Researcher: The target is a group-specific protein from Bacillales, possibly just one domain of it: MSNTLQGNIITGVFDAEASAFEIQKVKSFSTQSVLNKHQCETLYNYLLLHEEDEGGQIITLYDQMPLMLTRQEICSLKKDLENIKKLYQ

The starting binder is a nanobody: ELQLVESGGGLVQAGGSLTVSCAASGRPLSDFNMGWSRQAPGKERELVAIIFDDGSLLYADTVKGRFTISRDNAKNTLYLQMNSLKPEDTAMYYCAAFLSLETGESYWGQGTQVTVSG

A model of the two together, with the target as the first chain:
Amino acid sequence: MSNTLQGNIITGVFDAEASAFEIQKVKSFSTQSVLNKHQCETLYNYLLLHEEDEGGQIITLYDQMPLMLTRQEICSLKKDLENIKKLYQ
Amino acid sequence: ELQLVESGGGLVQAGGSLTVSCAASGRPLSDFNMGWSRQAPGKERELVAIIFDDGSLLYADTVKGRFTISRDNAKNTLYLQMNSLKPEDTAMYYCAAFLSLETGESYWGQGTQVTVSG
């Protein structure tokens, strides 16, 4: 097994030297978005703010990739980010 | 705060055309990335089209070449022109406005029903 983290909806690699999570996949889409600690927390807080929205959310990742997330996918991504947040020092 | 109200839905024959509108109030829609999504019965909501604040456009593959998103900033209104309609396009169509993750702002309208028969 490599340094790859496979969550419910997000796959990526944590780079401890850069203190950054390199996203490889979200849902079925390949991406090259990178999340530093602040960006990871910002994304998590956005999802928390909108978790009760029955219509879901359209979000734009930091590489400007748009994603349509259902309410269930918001929940899954939040859980993945909870685990990813723990990796930052 | 932004309010979004969709209109213009209805029943149309397959192969026909229809334009749905989204009237924005409270703030200029030019401040936002704007989009259309749709939800067919028994399916999850899916993205249809986006017009970004810089004017760039994105379409779902299923509607590319048939649908056109546009906006009129003077009327504070977003449009979706739908041509060559198919029964598969039957759905509730929702207008959306969204900004960067840092602002946390996201708005949906109540939707307008489009039904394509035949």
């Amino acid at each position: 097994m490599s340094n790859t983290l496979q969550g419910n909806i997000i796959t990526g690699v944590f780079d401890a030297e850069a203190s950054a999570f390199e996203i490889q996949k979200v849902k079925s889409f390949s991406t090259q978005s990178v999340l530093n600690k602040h960006q990871c927390e910002t994304l998590y807080n956005y999802l928390l703010l909108h978790e009760e929205d029955e219509g879901g959310q359209i979000i734009t990742l930091y590489d400007q990739m748009p994603l349509m997330l259902t309410r269930q996918e918001i929940c899954s991504l939040k859980k993945d980010l909870e685990n990813i947040k723990k990796l930052y020092q | 705060e932004l309010q979004l109200v969709e209109s213009g839905g209805g029943l149309v024959q397959a192969g026909g055309s229809l334009t749905v509108s989204c009237a924005a109030s409270g703030r200029p829609l030019s401040d936002f990335n704007m989009g259309w999504s749709r939800q067919a019965p028994g399916k999850e909501r899916e993205l249809v089209a986006i017009i970004f604040d810089d004017g760039s456009l994105l379409y779902a593959d299923t509607v590319k070449g048939r649908f056109t998103i546009s906006r009129d900033n003077a009327k504070n209104t977003l449009y979706l022109q739908m041509n060559s309609l198919k029964p598969e396009d039957t759905a509730m169509y929702y207008c959306a406005a969204f900004l960067s993750l840092e602002t946390g702002e996201s708005y949906w309208g109540q939707g307008t029903q489009v039904t394509v028969s035949g």

How does it sit?

Modeller: All the structures and outcomes here are computed rather than measured. Numbering runs sequentially along each chain, without an antibody scheme.

In the binder's CDR3 loop, Leu101 lies against the target's helical Leu43 and Tyr46, while Phe98 meets Ile58 on a target strand. From CDR2, Ile50 and Leu58 cover target Pro66. Framework residues Arg45, Leu47 and Trp108 gather around target Ile58 and Met68, and binder Glu44 sits near the like-charged target Glu73.

Researcher: What about phenylalanine in place of both Leu58, on target Pro66, and Leu99, which has no steady contact?

Modeller: The modelled interface improves, making this mutant the running best. Phe58 stays on target Pro66, joined by binder Leu47, while Phe99 finds no lasting partner. Aromatic rings often stack well on proline, but neither swap is tested alone.

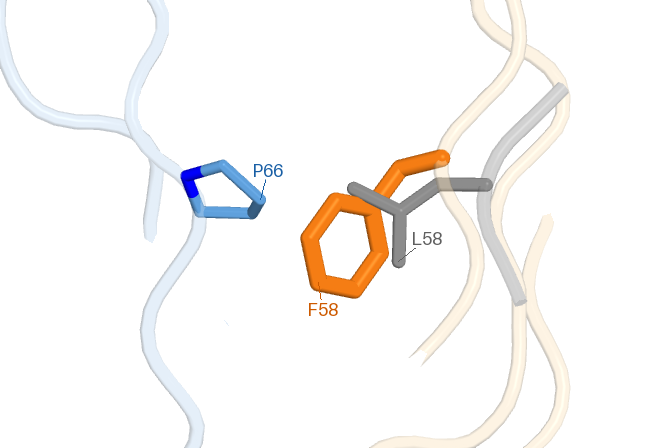
Phenylalanine in place of Leu58 beside target Pro66, with the old side chain gray, the new one orange and the target blue. These views use one predicted model apiece and draw its polar contacts as dashes; the discussion ignores those that don't recur across predictions.

Researcher: And arginine in place of Glu102, which touches target Thr42, with isoleucine in place of Gly104, whose backbone hydrogen-bonds to target His50?

Modeller: The modelled interface is about level, so neither is kept. The binder shifts, Ile104 takes over target Thr42, and Arg102 has no stable contact. Binder Asn33 and Phe52 reach target Thr60, but lost framework contacts may offset that.

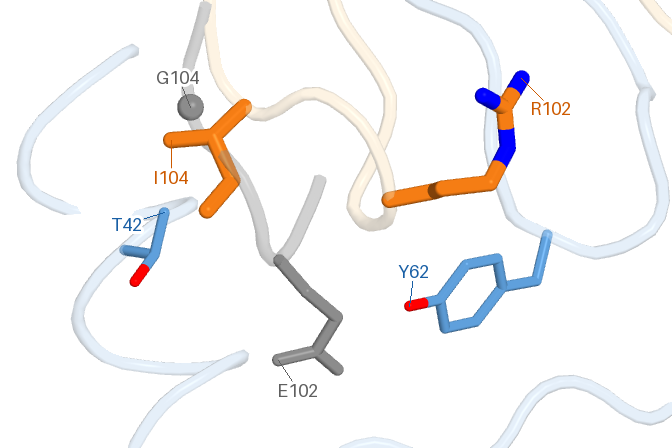
Isoleucine in place of Gly104 and arginine in place of Glu102 near target Thr42 and Tyr62, with the old binder laid onto the new pose.

Researcher: Leu101 touches target Leu43, Tyr46, Ile59 and Tyr62. What of tyrosine in place of both Leu101 and Gly104, the partner of target His50?

Modeller: The modelled interface deteriorates sharply. Tyr104 occupies much of the leucine's former patch, while Tyr101 only grazes target Tyr62. There may be too little room to seat both large rings.

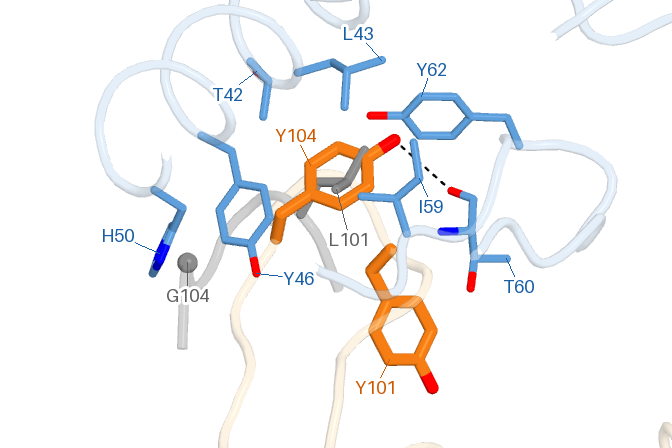
Tyrosine in place of Gly104 and Leu101, with target Thr42, Leu43, Tyr46, Ile59 and Tyr62.

Researcher: How about valine in place of Leu101 on that patch, with arginine in place of Glu102 beside target Thr42?

Modeller: The modelled interface holds roughly steady, and the running best stands. In a shifted pose, Val101 meets target Leu35, Gln39 and Tyr62, and Arg102 forms a salt bridge with target Asp63. Framework contacts with target Met68 and Thr70 go, perhaps cancelling the gains.

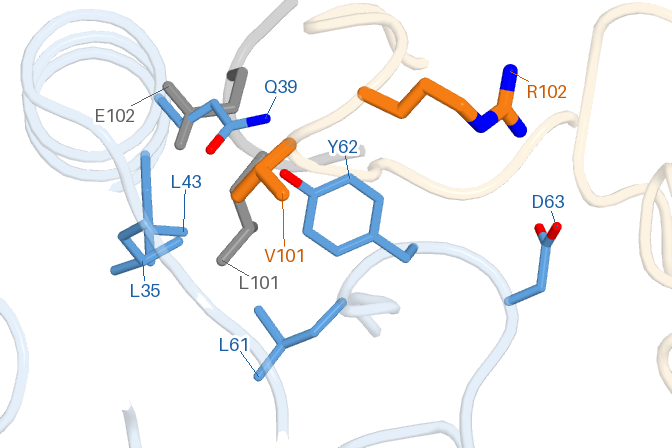
Valine in place of Leu101 and arginine in place of Glu102 near target Leu35, Gln39, Tyr62 and Asp63, with the old binder laid onto the new pose.

Researcher: What comes of arginine in place of Asp53, which has no steady partner, and leucine in place of Phe98, on target Ile58?

Modeller: The modelled interface improves, and both swaps join the running best. The pose shifts, with Leu98 touching target Ile58 and Thr60. Binder Asn33 hydrogen-bonds to that threonine, Phe52 rests against it, and Glu44 leaves target Glu73.

Binder Phe99 now nestles between the target's helix and strand, its backbone bonded to target Thr60, while Leu101 lies over by target Leu35. The smaller residue at 98 may permit this seating, though Arg53 could contribute.

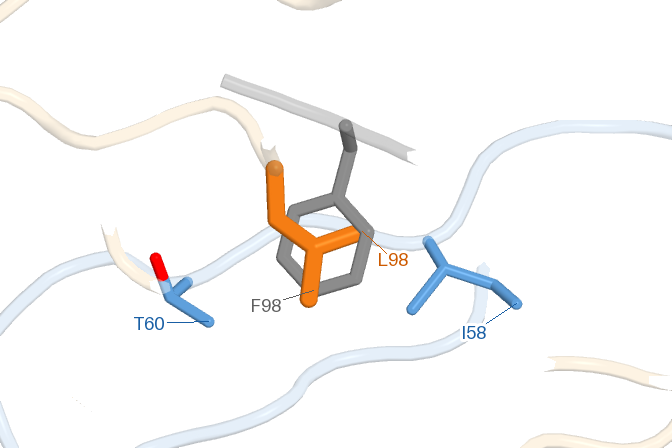
Leucine in place of Phe98, with target Ile58 and Thr60.

Researcher: Phe99 now contacts target Thr42, Leu43, Tyr46 and Ile59. What about leucine in place of Phe99, plus isoleucine in place of Ser100, which brushes target Thr60?

Modeller: That pair makes the modelled interface deteriorate. Leu99 retains only target Tyr46 and loses the backbone bonds, while Ile100 skims target Thr42. Leucine probably fills this site less fully than the ring.

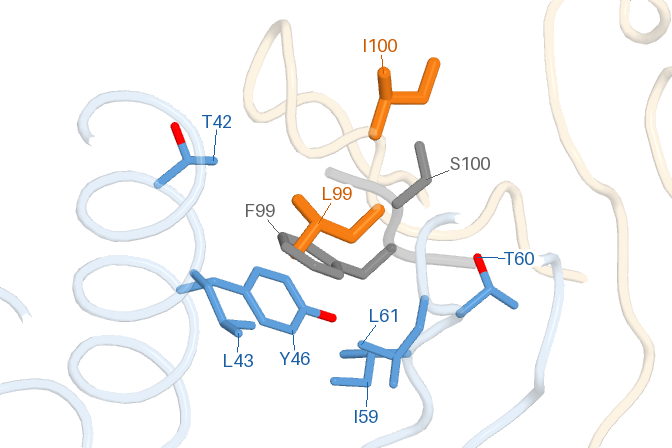
Leucine in place of Phe99 and isoleucine in place of Ser100, with target Thr42, Leu43, Tyr46, Ile59 and Thr60.

Researcher: Suppose the same leucine in place of Phe99 comes with tyrosine in place of Phe52, which lies against target Thr60, Asp63 and Gln64?

Modeller: Again the modelled interface deteriorates. Tyr52 hydrogen-bonds to the backbone of target Gln64, but binder positions 33, 52, 98 and 99 all lose contacts with target Thr60. The shared leucine is a plausible cause, though it is not isolated.

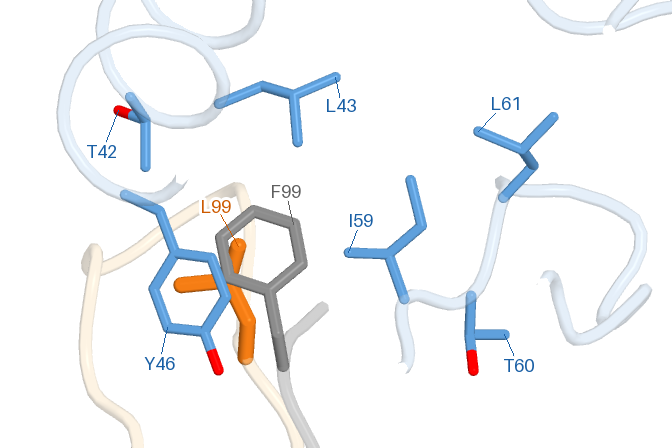
Leucine in place of Phe99, with target Leu43, Tyr46, Ile59 and Thr60.

Researcher: And histidine in place of that Phe52, with asparagine in place of Leu98, which touches target Ile58 and Thr60?

Modeller: The modelled interface deteriorates greatly. His52 bonds to the backbone of target Gln64, and Asn98 keeps only target Ile58. Both leave target Thr60, which also loses its bond to binder Asn33. Nonpolar packing around that threonine may support its hydrogen bonds.

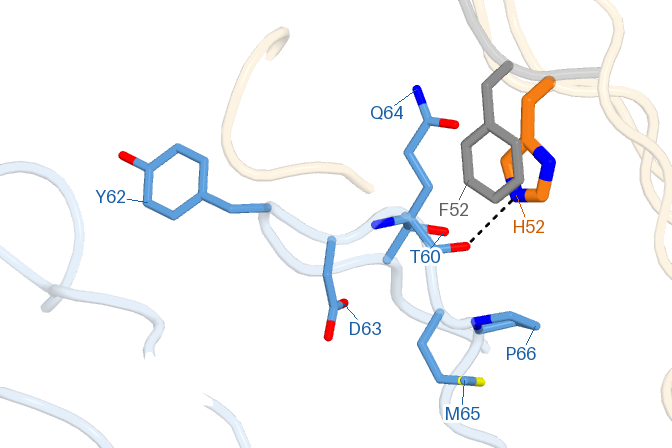
Histidine in place of Phe52, with target Thr60, Asp63 and Gln64.

Researcher: What about serine in place of Asp54, which lacks a steady contact, and phenylalanine in place of Leu101, now against target Leu35, Gln39, Leu61 and Tyr62?

Modeller: Here the modelled interface improves, and this mutant becomes the running best. Phe101 keeps the same neighbours, Ser54 remains unengaged, and binder Asn33 adds a hydrogen bond to target Asp63. The ring may fill the patch better, although removing the negative charge at 54 could also help.

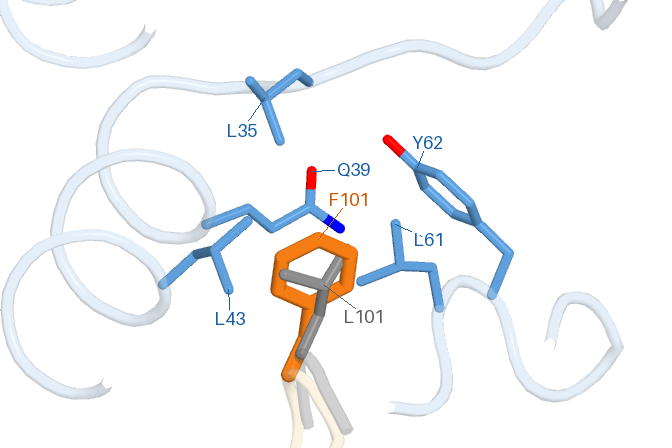
Phenylalanine in place of Leu101, with target Leu35, Gln39, Leu61 and Tyr62.

Researcher: Binder Asn33 and Phe52 both contact target Thr60 and Asp63. What happens with tyrosine in place of Asn33 and leucine in place of Phe52?

Modeller: The modelled interface deteriorates severely. The binder moves, Tyr33 touches target Thr60 without the hydrogen bonds, and Leu52 hardly reaches target Gln64. This spot seems to suit a small polar group alongside a broad ring.

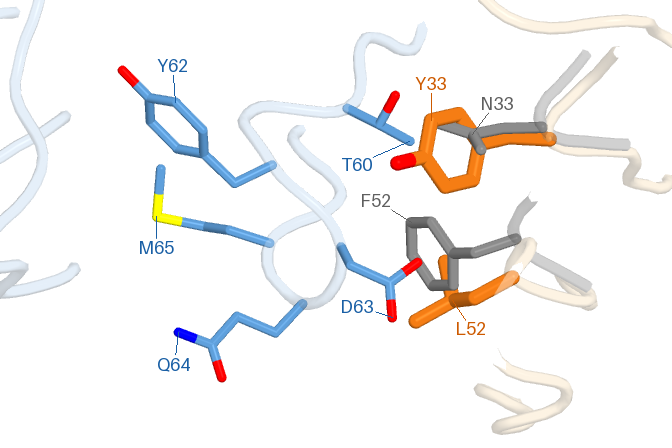
Leucine in place of Phe52 and tyrosine in place of Asn33, with target Thr60, Asp63 and Gln64.

Researcher: And aspartate in place of that Asn33, with threonine in place of Ser106, which hydrogen-bonds to target Tyr46?

Modeller: There is a large deterioration in the modelled interface. Asp33 merely brushes target Thr60, and Thr106 touches target Tyr46 and His50 without the bond. Aspartate lacks asparagine's hydrogen-bond donor and probably repels target Asp63, though either swap could be costly.

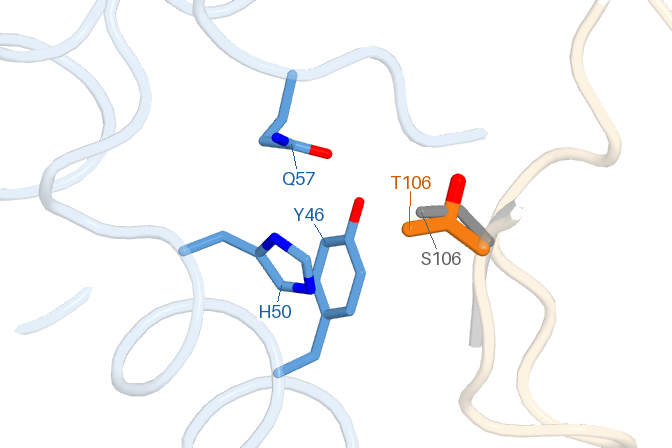
Threonine in place of Ser106, with target Tyr46, His50 and Gln57.

Researcher: What if aspartate in place of Asn33 accompanies arginine in place of Gly104, now lightly touching target Thr42 and Tyr46?

Modeller: The modelled interface deteriorates steeply. Arg104 hydrogen-bonds to target His38, and Asp33 keeps the bond to target Thr60 but loses target Asp63. With both aspartate mutants faring badly, charge repulsion is a reasonable suspect.

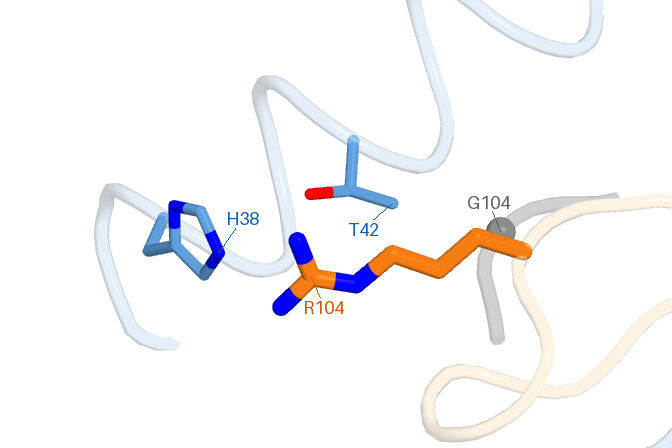
Arginine in place of Gly104, with target His38 and Thr42.

Researcher: How about arginine in place of Phe99, between the target's helix and strand, and valine in place of Ser100, at the edge of target Thr60?

Modeller: The modelled interface deteriorates drastically. No reliable placement emerges, so contacts cannot explain it. Burying a charge in the largely nonpolar site of Phe99 would presumably be costly.

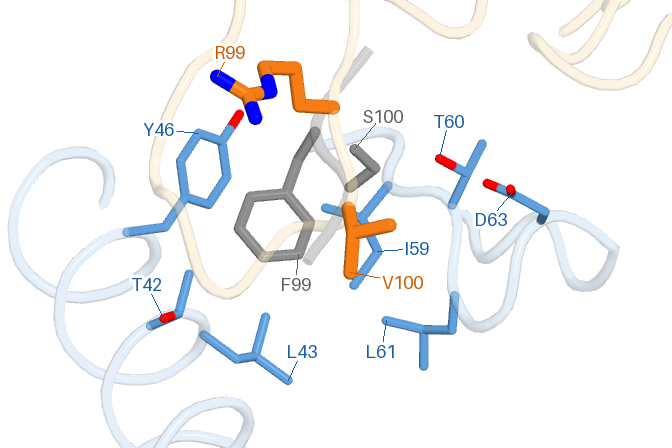
Arginine in place of Phe99 and valine in place of Ser100, laid onto the earlier pose near target Leu43, Tyr46, Ile59 and Thr60.

Researcher: And valine in place of Ile50, on target Pro66, with asparagine in place of that same Phe99?

Modeller: With these, the modelled interface deteriorates heavily. Val50 still meets the proline, but Asn99 only skims target Ile58 and Thr60, and binder Asn33 loses its hydrogen bonds. Removing the ring may loosen neighbouring contacts too.

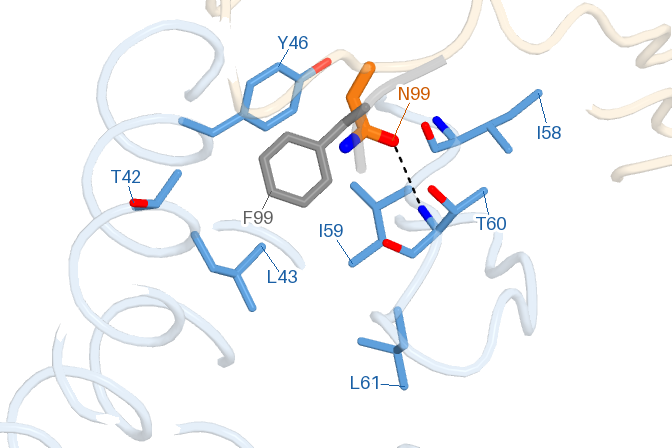
Asparagine in place of Phe99, with target Leu43, Tyr46, Ile58, Ile59 and Thr60.

Researcher: What of isoleucine in place of Phe58, also on target Pro66, with glutamine in place of Phe99 against the helix?

Modeller: The modelled interface deteriorates by a wide margin. The isoleucine keeps the proline contact, but Gln99 settles on nothing, and the bonds from binder Asn33 disappear. A longer polar side chain appears no substitute for the ring.

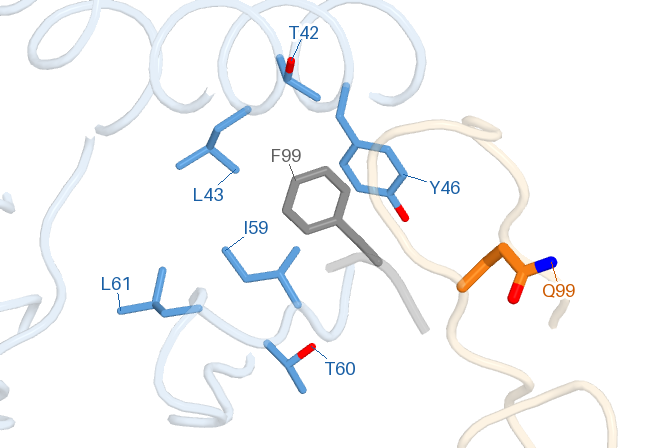
Glutamine in place of Phe99, with target Thr42, Leu43, Tyr46 and Ile59.

Researcher: And asparagine in place of both Phe99 and Phe101, which cover the patches around target Tyr46 and Tyr62 respectively?

Modeller: The modelled interface deteriorates greatly, and the pose is too uncertain to read contacts from. Small amides probably cannot replace so much nonpolar surface.

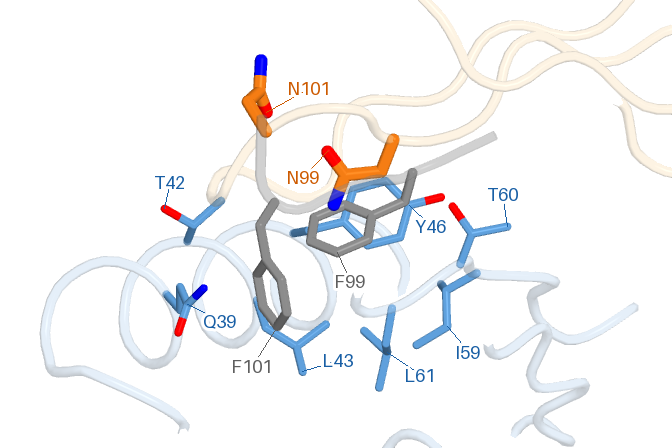
Asparagine in place of Phe101 and Phe99, laid onto the earlier pose near target Gln39, Leu43, Tyr46 and Leu61.

Researcher: Which design is best overall?

Modeller: It carries Arg53, Ser54, Phe58, Leu98, Phe99 and Phe101. Its modelled interface is confidently predicted and improves greatly on the start. Its sequence is: ELQLVESGGGLVQAGGSLTVSCAASGRPLSDFNMGWSRQAPGKERELVAIIFRSGSLFYADTVKGRFTISRDNAKNTLYLQMNSLKPEDTAMYYCAALFSFETGESYWGQGTQVTVSG

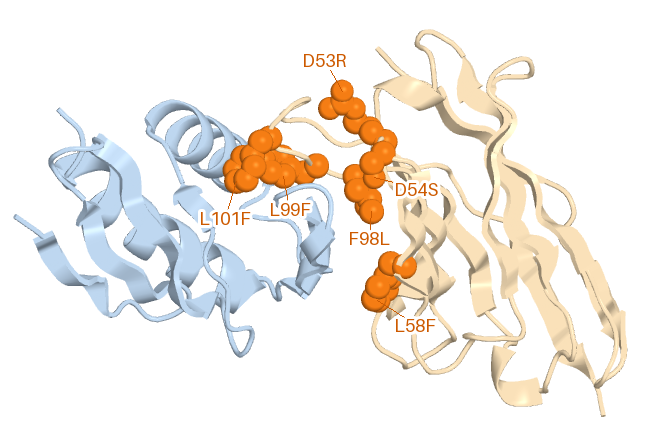
The whole final complex, with the target pale blue, the binder pale orange and side chains that differ from the start as orange spheres.

Researcher: What does this target want from a binder?

Modeller: The predictions favor phenylalanine at binder position 99, against target Thr42, Leu43, Tyr46 and Ile59, with its backbone bonded to target Thr60. They favor another at 101, against target Leu35, Gln39, Leu61 and Tyr62. Around target Thr60, they prefer leucine at 98, phenylalanine at 52 and a neutral asparagine at 33 that also bonds to target Asp63.

Nonpolar binder residues Leu47, Ile50 and Phe58 cover target Pro66. Binder Arg45 bonds to the backbone of target Gly55 and Gly56, and binder Ser106 to target Tyr46.

Because the swaps come in pairs, individual preferences remain inferences. The predictions argue against smaller, polar or charged residues at 99, aspartate or a bulky ring at 33, and polar replacements at 52 and 98 that give up the packing around target Thr60.